A minibinder for Neurospora crassa cytochrome c oxidase subunit 6

The starting design was an 82-residue helical minibinder that lay with its N-terminal loop and first two helices against the target, mitochondrial cytochrome c oxidase subunit 6 from Neurospora crassa. All structures and binding outcomes described here were computed, and none was measured experimentally.

Target sequence: SEHHEETFEEFTARYEKEFDAVQDVFELQRNLNNAFAYDLVPSPSVLAAALKAARRVNDFPTAVRVFEGIKAKVENKGQYEQYLAELKPLREELGITLKEDLYPEEAN

Starting design: MRPWASEEDIKLLKLQDKVLESLKKEFGPENVTVADMMHVRSVMERVYYSVFPDGDVDEDILLKVFSFVLFVAVDRIRRRLQ

Predicted starting complex, target first:
């Protein structure tokens, strides 16, 4: 018989489905914690589903923290900027402000 | 239901950041993981909106919320690092 390790594509499909099914803040946070526990950076499609779920359950702080999580997991700033560029239309549609833009007076 | 990106949401984010900053000072940044960040955020959000459901923030109670969440987070990280 064969032992099947989950591929990145299978991980992506599974978490897209999980986030699409989220109906409350507890489910959102559980799925997000589980996804970010893997030694990988979730694809933009999974992150998009997570952001839509956060909007759906009215959890703005978690939506902001998705981007903080990406920043912590990517290998470099260029990789982070690629994620930001891909997610930008959705972030703007959903009215999500990045942490660095939320506290402009704190920068002083 | 509170407005998206409300003043309360932003106050909560700032409070979460202060807890995370305190943890990084206590344990060093390399010992505060993404899982710790997610845990702090989950606990803080639950307590905050349980105590302030209508957004009428009392500073004395807010200090207790901060202290409680910090205590829980410190205990969790200490147990993991032992």

The binder's loop placed W4 among target residues including A54, F60 and I96. Helix 1 ran across target F60, P61 and V64 toward K99 and Y103, while helix 2 faced target Q29, F36, R65 and A72. Each mutant was made from the best design so far and compared with it.

1. W4F replaced the loop tryptophan, which touched target A54, R55, N58, D59, F60, A63 and I96 and hydrogen-bonded to the target backbone at L94 and G95. Predicted binding was far weaker. The binder adopted a different pose, with F4 against target L32, F36, R65 and G69. Phenylalanine is smaller and lacks the indole NH, so it probably could neither fill the original site nor supply its hydrogen bonding.

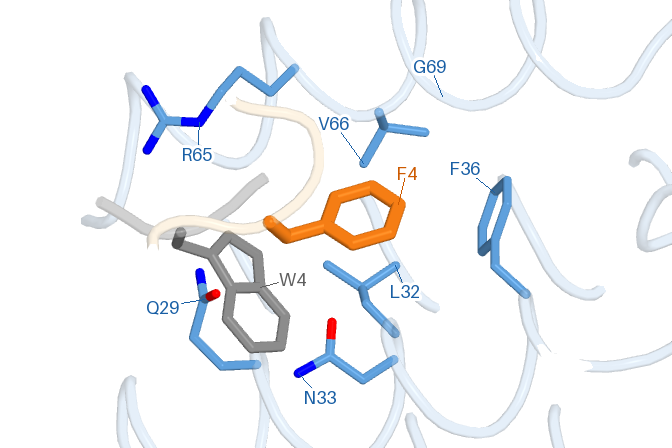
W4F near target L32, F36, R65 and G69, with the old binder overlaid on the new pose (old side chain gray, new side chain orange, target residues blue). Each close-up shows one of several predicted models, with close polar atoms joined by dashes; the discussion ignores those that don't recur across predictions.

2. E45L changed a helix 2 glutamate that hydrogen-bonded to target Q29 and lay near the like charge of target D59. The substitution was predicted to destabilize the complex. L45 rested against target V25 and Q29 but could not form the hydrogen bond, whose loss may have outweighed any relief from repulsion.

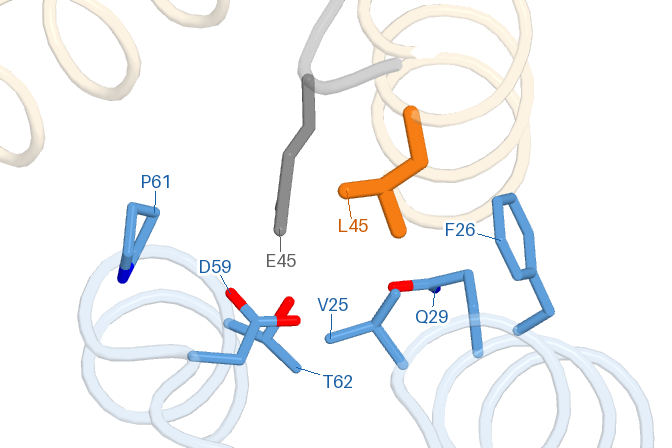
E45L with target V25, Q29, D59 and T62.

3. In helix 1, L13E replaced a leucine lying against target F60, P61 and V64. Predicted binding was much weaker, and the binder could not be placed reliably. Although the new contacts were therefore unknown, a likely cause was the cost of burying a carboxylate against this nonpolar patch.

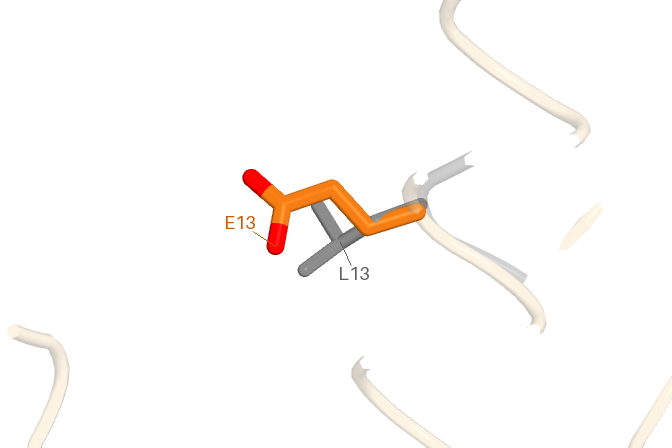
L13E, with the old binder overlaid on the new pose.

4. M38Q exchanged the helix 2 methionine that contacted target N33 and F36. The mutant had weaker predicted binding. Q38 hydrogen-bonded to target R65 instead, and binder V34 also lost contact with target F36. The aromatic ring probably favored a nonpolar neighbor, and the new polar contacts did not appear to compensate.

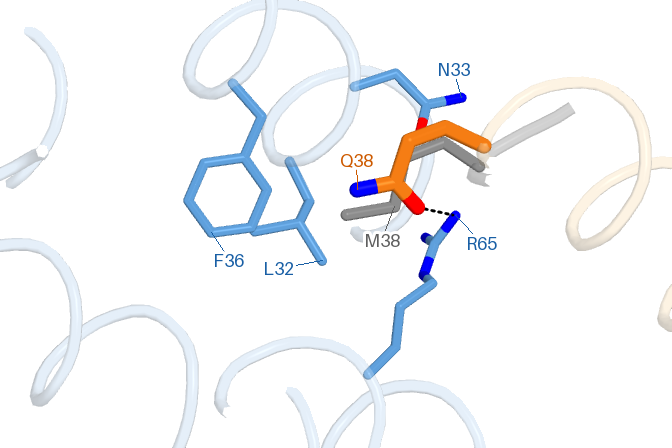
M38Q beside target L32, N33, F36 and R65.

5. D17K reversed the charge of a helix 1 aspartate that formed a salt bridge with target K99 and a hydrogen bond with target Y103. Predicted binding weakened slightly. Both interactions disappeared, but K17 lay against target L102 and Y103. Packing by the long hydrocarbon portion of lysine may have offset part of the loss.

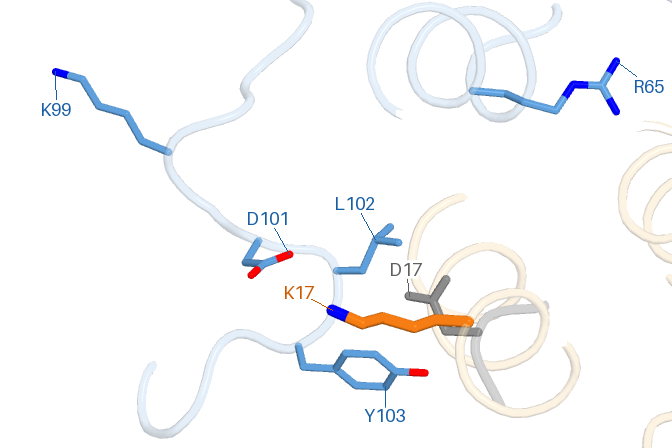
D17K among target K99, D101, L102 and Y103.

6. M1L, L12M and D17W were introduced together. Binder M1 had touched target N58, binder L12 had touched target P61, and binder D17 had paired with target K99 and Y103. The combination was predicted to destabilize the complex greatly, and no dependable pose emerged. A bulky tryptophan in place of the salt bridge was a plausible cause, but the three effects could not be separated.

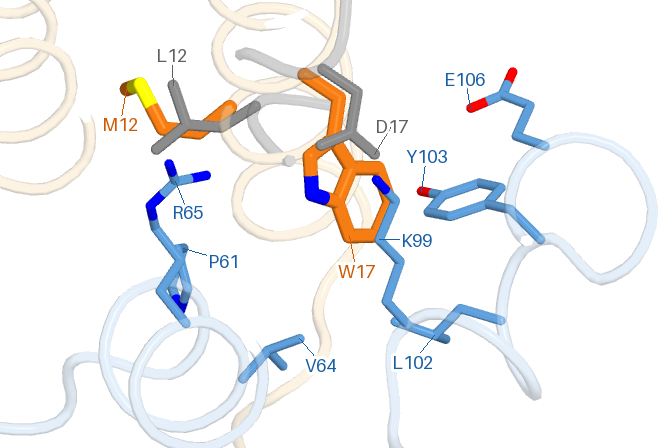
D17W and L12M with target P61, V64, K99 and Y103.

7. K14A shortened a helix 1 lysine that met target Y103 through packing and a backbone hydrogen bond. Predicted binding was essentially unchanged, and the substitution was not kept. A14 still touched target Y103, suggesting that the length and charge of lysine contributed little.

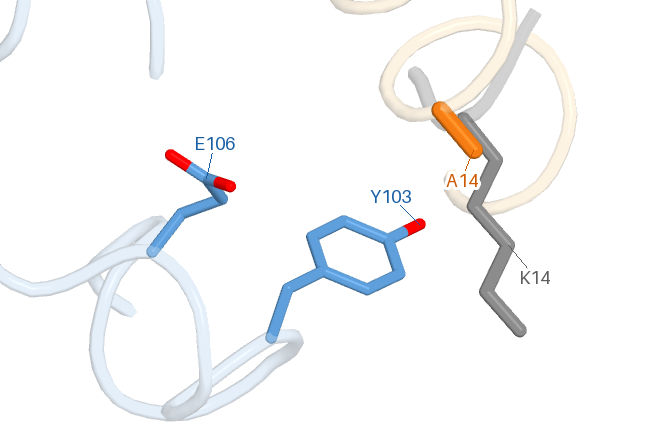
K14A next to target Y103 and E106.

8. V34E placed a charge in helix 2 where valine had contacted target F36, A72 and K73. The predicted stability of the complex stayed about the same, so valine was retained. E34 only grazed target G69 and A72. The site may have been open enough for the carboxylate to remain in water, unlike the site of binder L13.

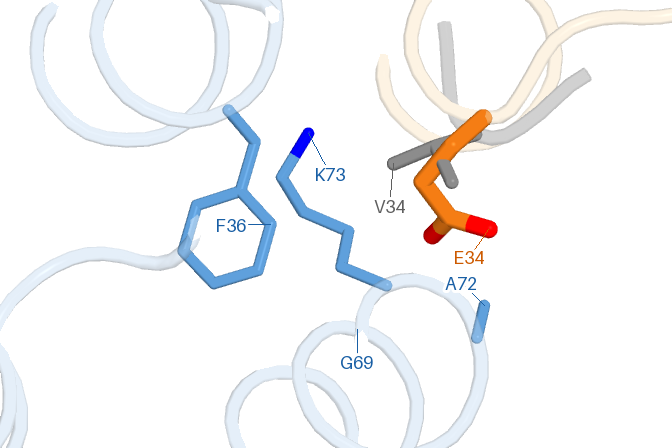
V34E with target F36, G69, A72 and K73.

9. R41Y replaced a helix 2 arginine that lay against target R65, another positive side chain. Predicted binding was stronger, and this mutant became the best design so far. Y41 kept the contact with target R65. The gain probably came from removing charge repulsion while offering an aromatic ring, which is generally a good partner for arginine.

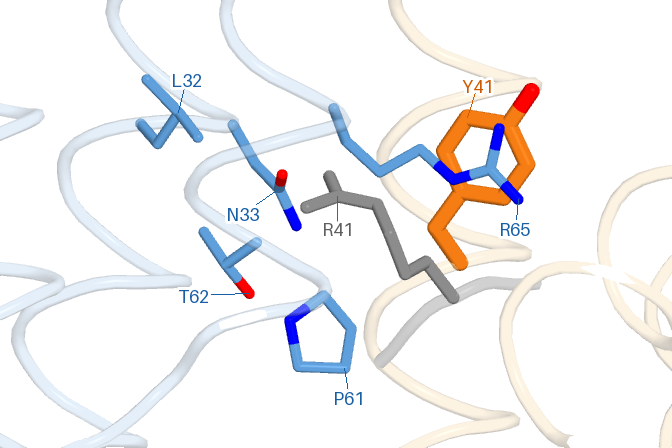
R41Y near target L32, P61, T62 and R65.

10. Q16Y, Y41F and R46S were combined. Binder Q16 had hydrogen-bonded to target R65, which binder Y41 also touched, while binder R46 had contacted target F26 and hydrogen-bonded to target Q29. Together they weakened predicted binding. Y16 lay against target R65, F41 met target P61, T62 and R65, and S46 made no lasting contact. The lost hydrogen bonds may have been responsible, though no single substitution could be blamed.

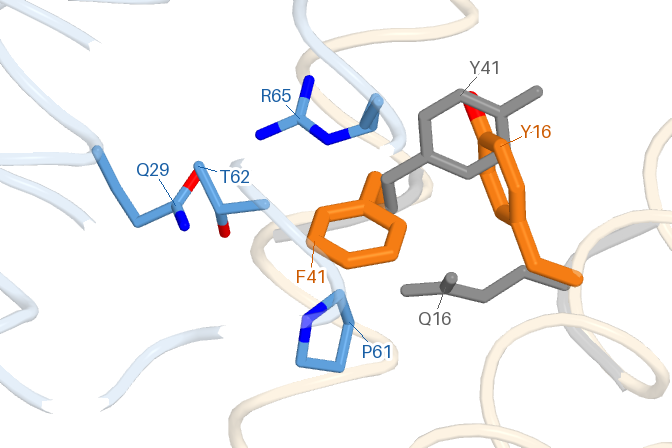
Y41F and Q16Y with target Q29, P61, T62 and R65.

11. W4D, S42D and E45S altered the loop and helix 2. Binder W4 had occupied the site around target F60 and I96, binder S42 had touched target Q29 and hydrogen-bonded to target N33, and binder E45 had hydrogen-bonded to target Q29 and T62. The set was predicted to destabilize the complex. D42 preserved the serine's contacts, but S45 scarcely reached target Q29, D4 disengaged, and binder M1 and R2 lost their interactions with target N58. Losing the tryptophan probably contributed, although this mutant did not isolate it.

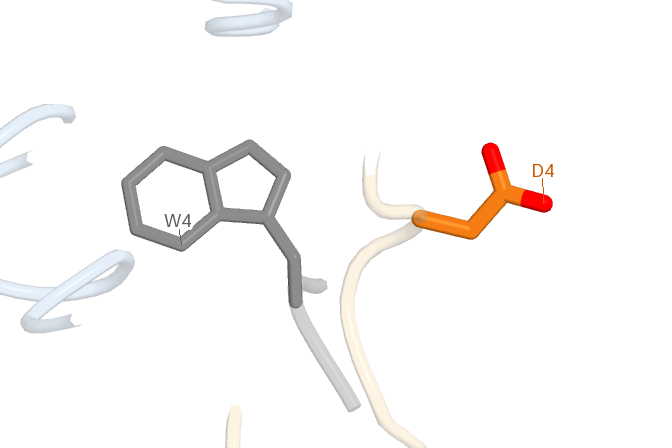
W4D, with the old binder superimposed on the new pose.

12. Q16E put a negative charge at a helix 1 position that touched and hydrogen-bonded to target R65. There was no appreciable change in predicted binding, and glutamine stayed. E16 formed salt bridges with target R65 and K99, while binder L13 lost its contacts with target R65. That loss, or the cost of stripping water from the charges, may have cancelled the benefit.

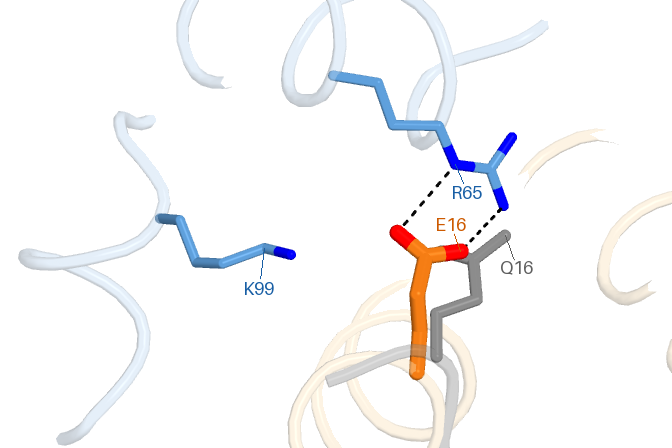
Q16E with target R65 and K99.

13. S42A removed the hydroxyl from a helix 2 serine that touched target Q29 and hydrogen-bonded to target N33. Predicted binding held level, and the substitution was not carried forward. A42 still touched target Q29. The hydrogen bond was apparently dispensable, or was offset by new interactions such as one between binder Y41 and target R65.

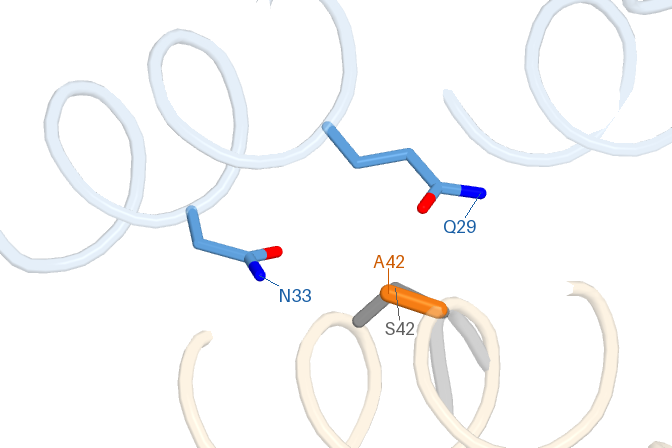
S42A beside target Q29 and N33.

14. L15F enlarged a helix 1 residue that had no persistent contact with the target. The substitution was predicted to stabilize the complex slightly and was kept alongside R41Y. F15 did not engage the target either, so the contacts did not explain the gain.

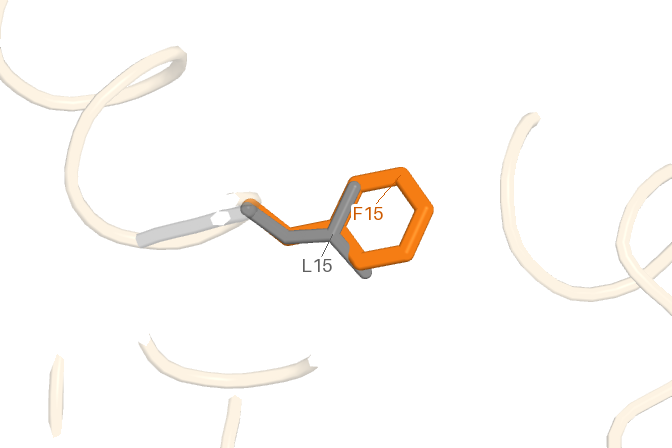
L15F, with no target residue near enough to be shown.

15. R46T replaced a helix 2 arginine that, in the best design so far, rested against target F26. Predicted binding was about as strong as before, and arginine was retained. T46 had no consistent partner on the target, which suggested that the contact with target F26 was worth little.

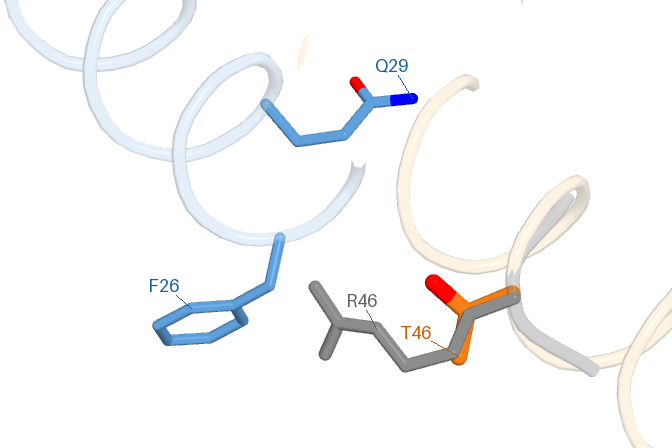
R46T with target F26 and Q29.

16. F27V reduced the size of a helix 1 residue that lay outside the interface. Slightly stronger predicted binding made this mutant the best design so far, now carrying R41Y, L15F and F27V. V27 likewise made no regular contact with the target. An effect on the binder's own packing was possible, but the interface offered no explanation.

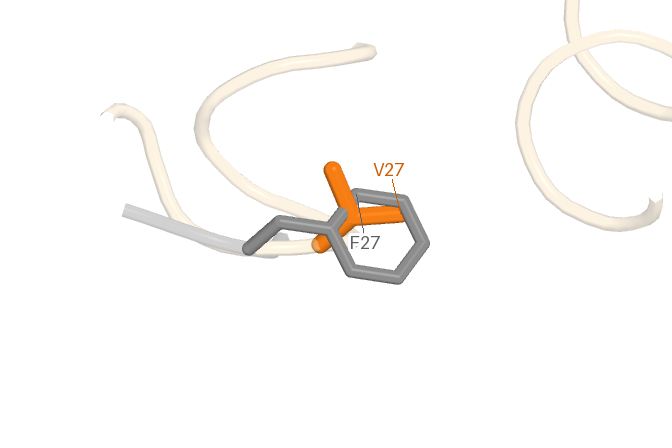
F27V, with no target residue within drawing distance.

17. M38P replaced the helix 2 methionine, which by then lay against target L32, F36 and R65. The complex was predicted to be far less stable. The pose shifted, P38 made no sustained contact, and binder D9 and I10 lost their contacts with target P61 and L102, respectively. Proline lacks a backbone NH and may have distorted the helix as well as removing the nonpolar packing, which would account for a larger loss than with M38Q.

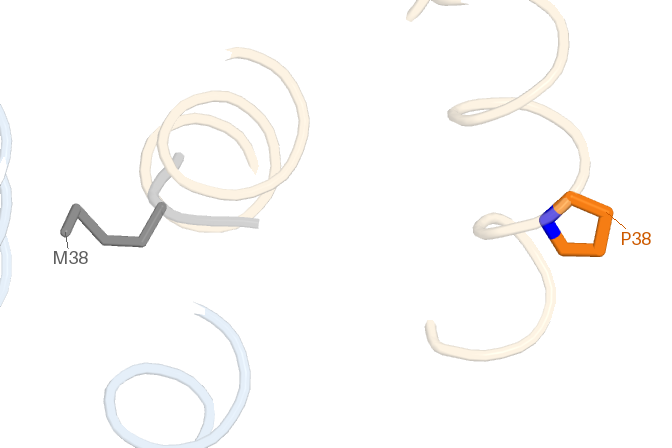
M38P, with the old binder overlaid on the new pose.

18. L12I, S67R and D75G were made together. Binder L12 had touched target P61, whereas binder S67 and D75, both in helix 3, had no regular target partners. Predicted binding was slightly stronger, and all three were carried forward. I12 still touched target P61, and the two helix 3 positions remained outside the interface. Binder L13 gained contact with target Y103 and binder E45 with target P61, while binder D17 lost its packing against target K99. A small adjustment of fit may have helped, but it could not be assigned to one substitution.

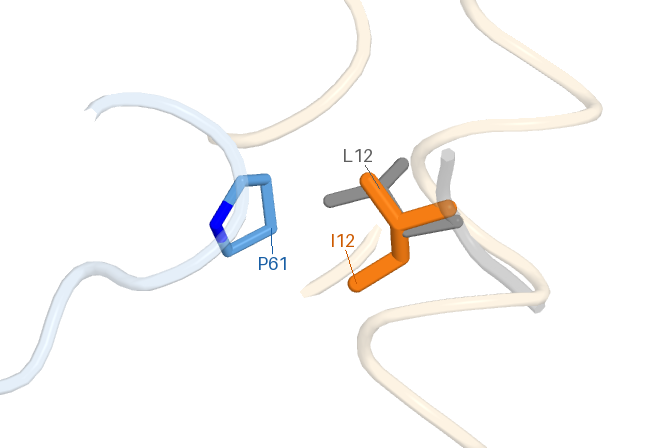
L12I against target P61.

19. A5S added a hydroxyl to a loop alanine that touched target F60. The effect on predicted binding was negligible, and alanine was kept. S5 maintained the same contact, suggesting that either small side chain fitted there.

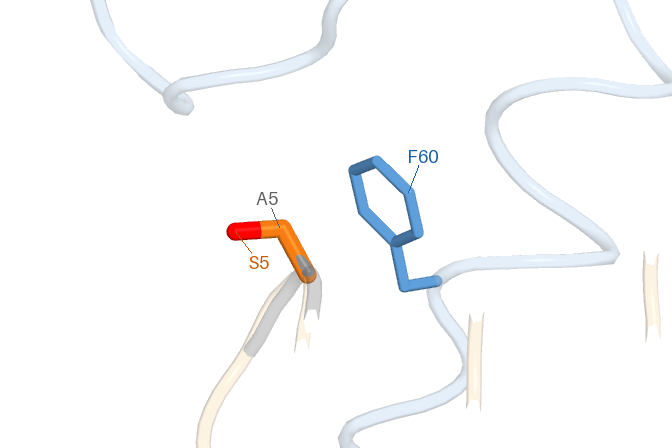
A5S next to target F60.

The best design overall was mutant 18, which carried L12I, L15F, F27V, R41Y, S67R and D75G. Its predicted binding was far stronger than that of the starting design, and its interface was modelled with confidence.

Final design: MRPWASEEDIKILKFQDKVLESLKKEVGPENVTVADMMHVYSVMERVYYSVFPDGDVDEDILLKVFRFVLFVAVGRIRRRLQ

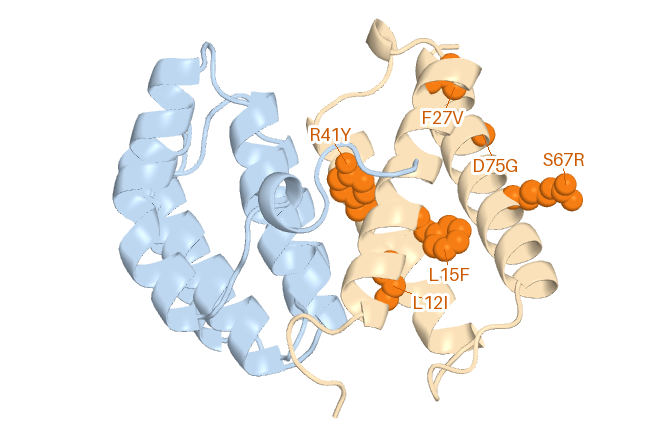
The whole final complex, with the target in pale blue, the binder in pale orange and side chains that differ from the starting design as orange spheres.

Taken together, the predictions favored a binder with large nonpolar side chains at positions 4, 13 and 38. Tryptophan at 4 filled the site around target F60 and I96 and hydrogen-bonded to the adjoining backbone. Leucine at 13 covered target F60, P61 and V64, and methionine at 38 lay on target L32, F36 and R65. Phenylalanine at 4, glutamate at 13 and proline at 38 were strongly disfavored, and glutamine at 38 also weakened predicted binding.

Around these anchors, the predictions favored side chains suited to the target's charged and polar groups. Target R65 was better matched by tyrosine than by arginine at binder position 41, the clearest single gain. Binder position 16 accepted glutamine or glutamate beside the same arginine. Glutamate at 45, hydrogen-bonded to target Q29 and T62, was preferred to leucine, and aspartate at 17, paired with target K99 and R65, was slightly preferred to lysine. Positive charge facing those two basic residues therefore appeared best avoided.

Binder positions 5, 14, 34, 42 and 46 tolerated the single substitutions tried, and added salt bridges did not necessarily strengthen predicted binding. Small, unexplained gains also arose away from the interface. Above all, the predictions favored keeping the three nonpolar anchors and their polar surroundings while presenting an uncharged aromatic side chain to target R65.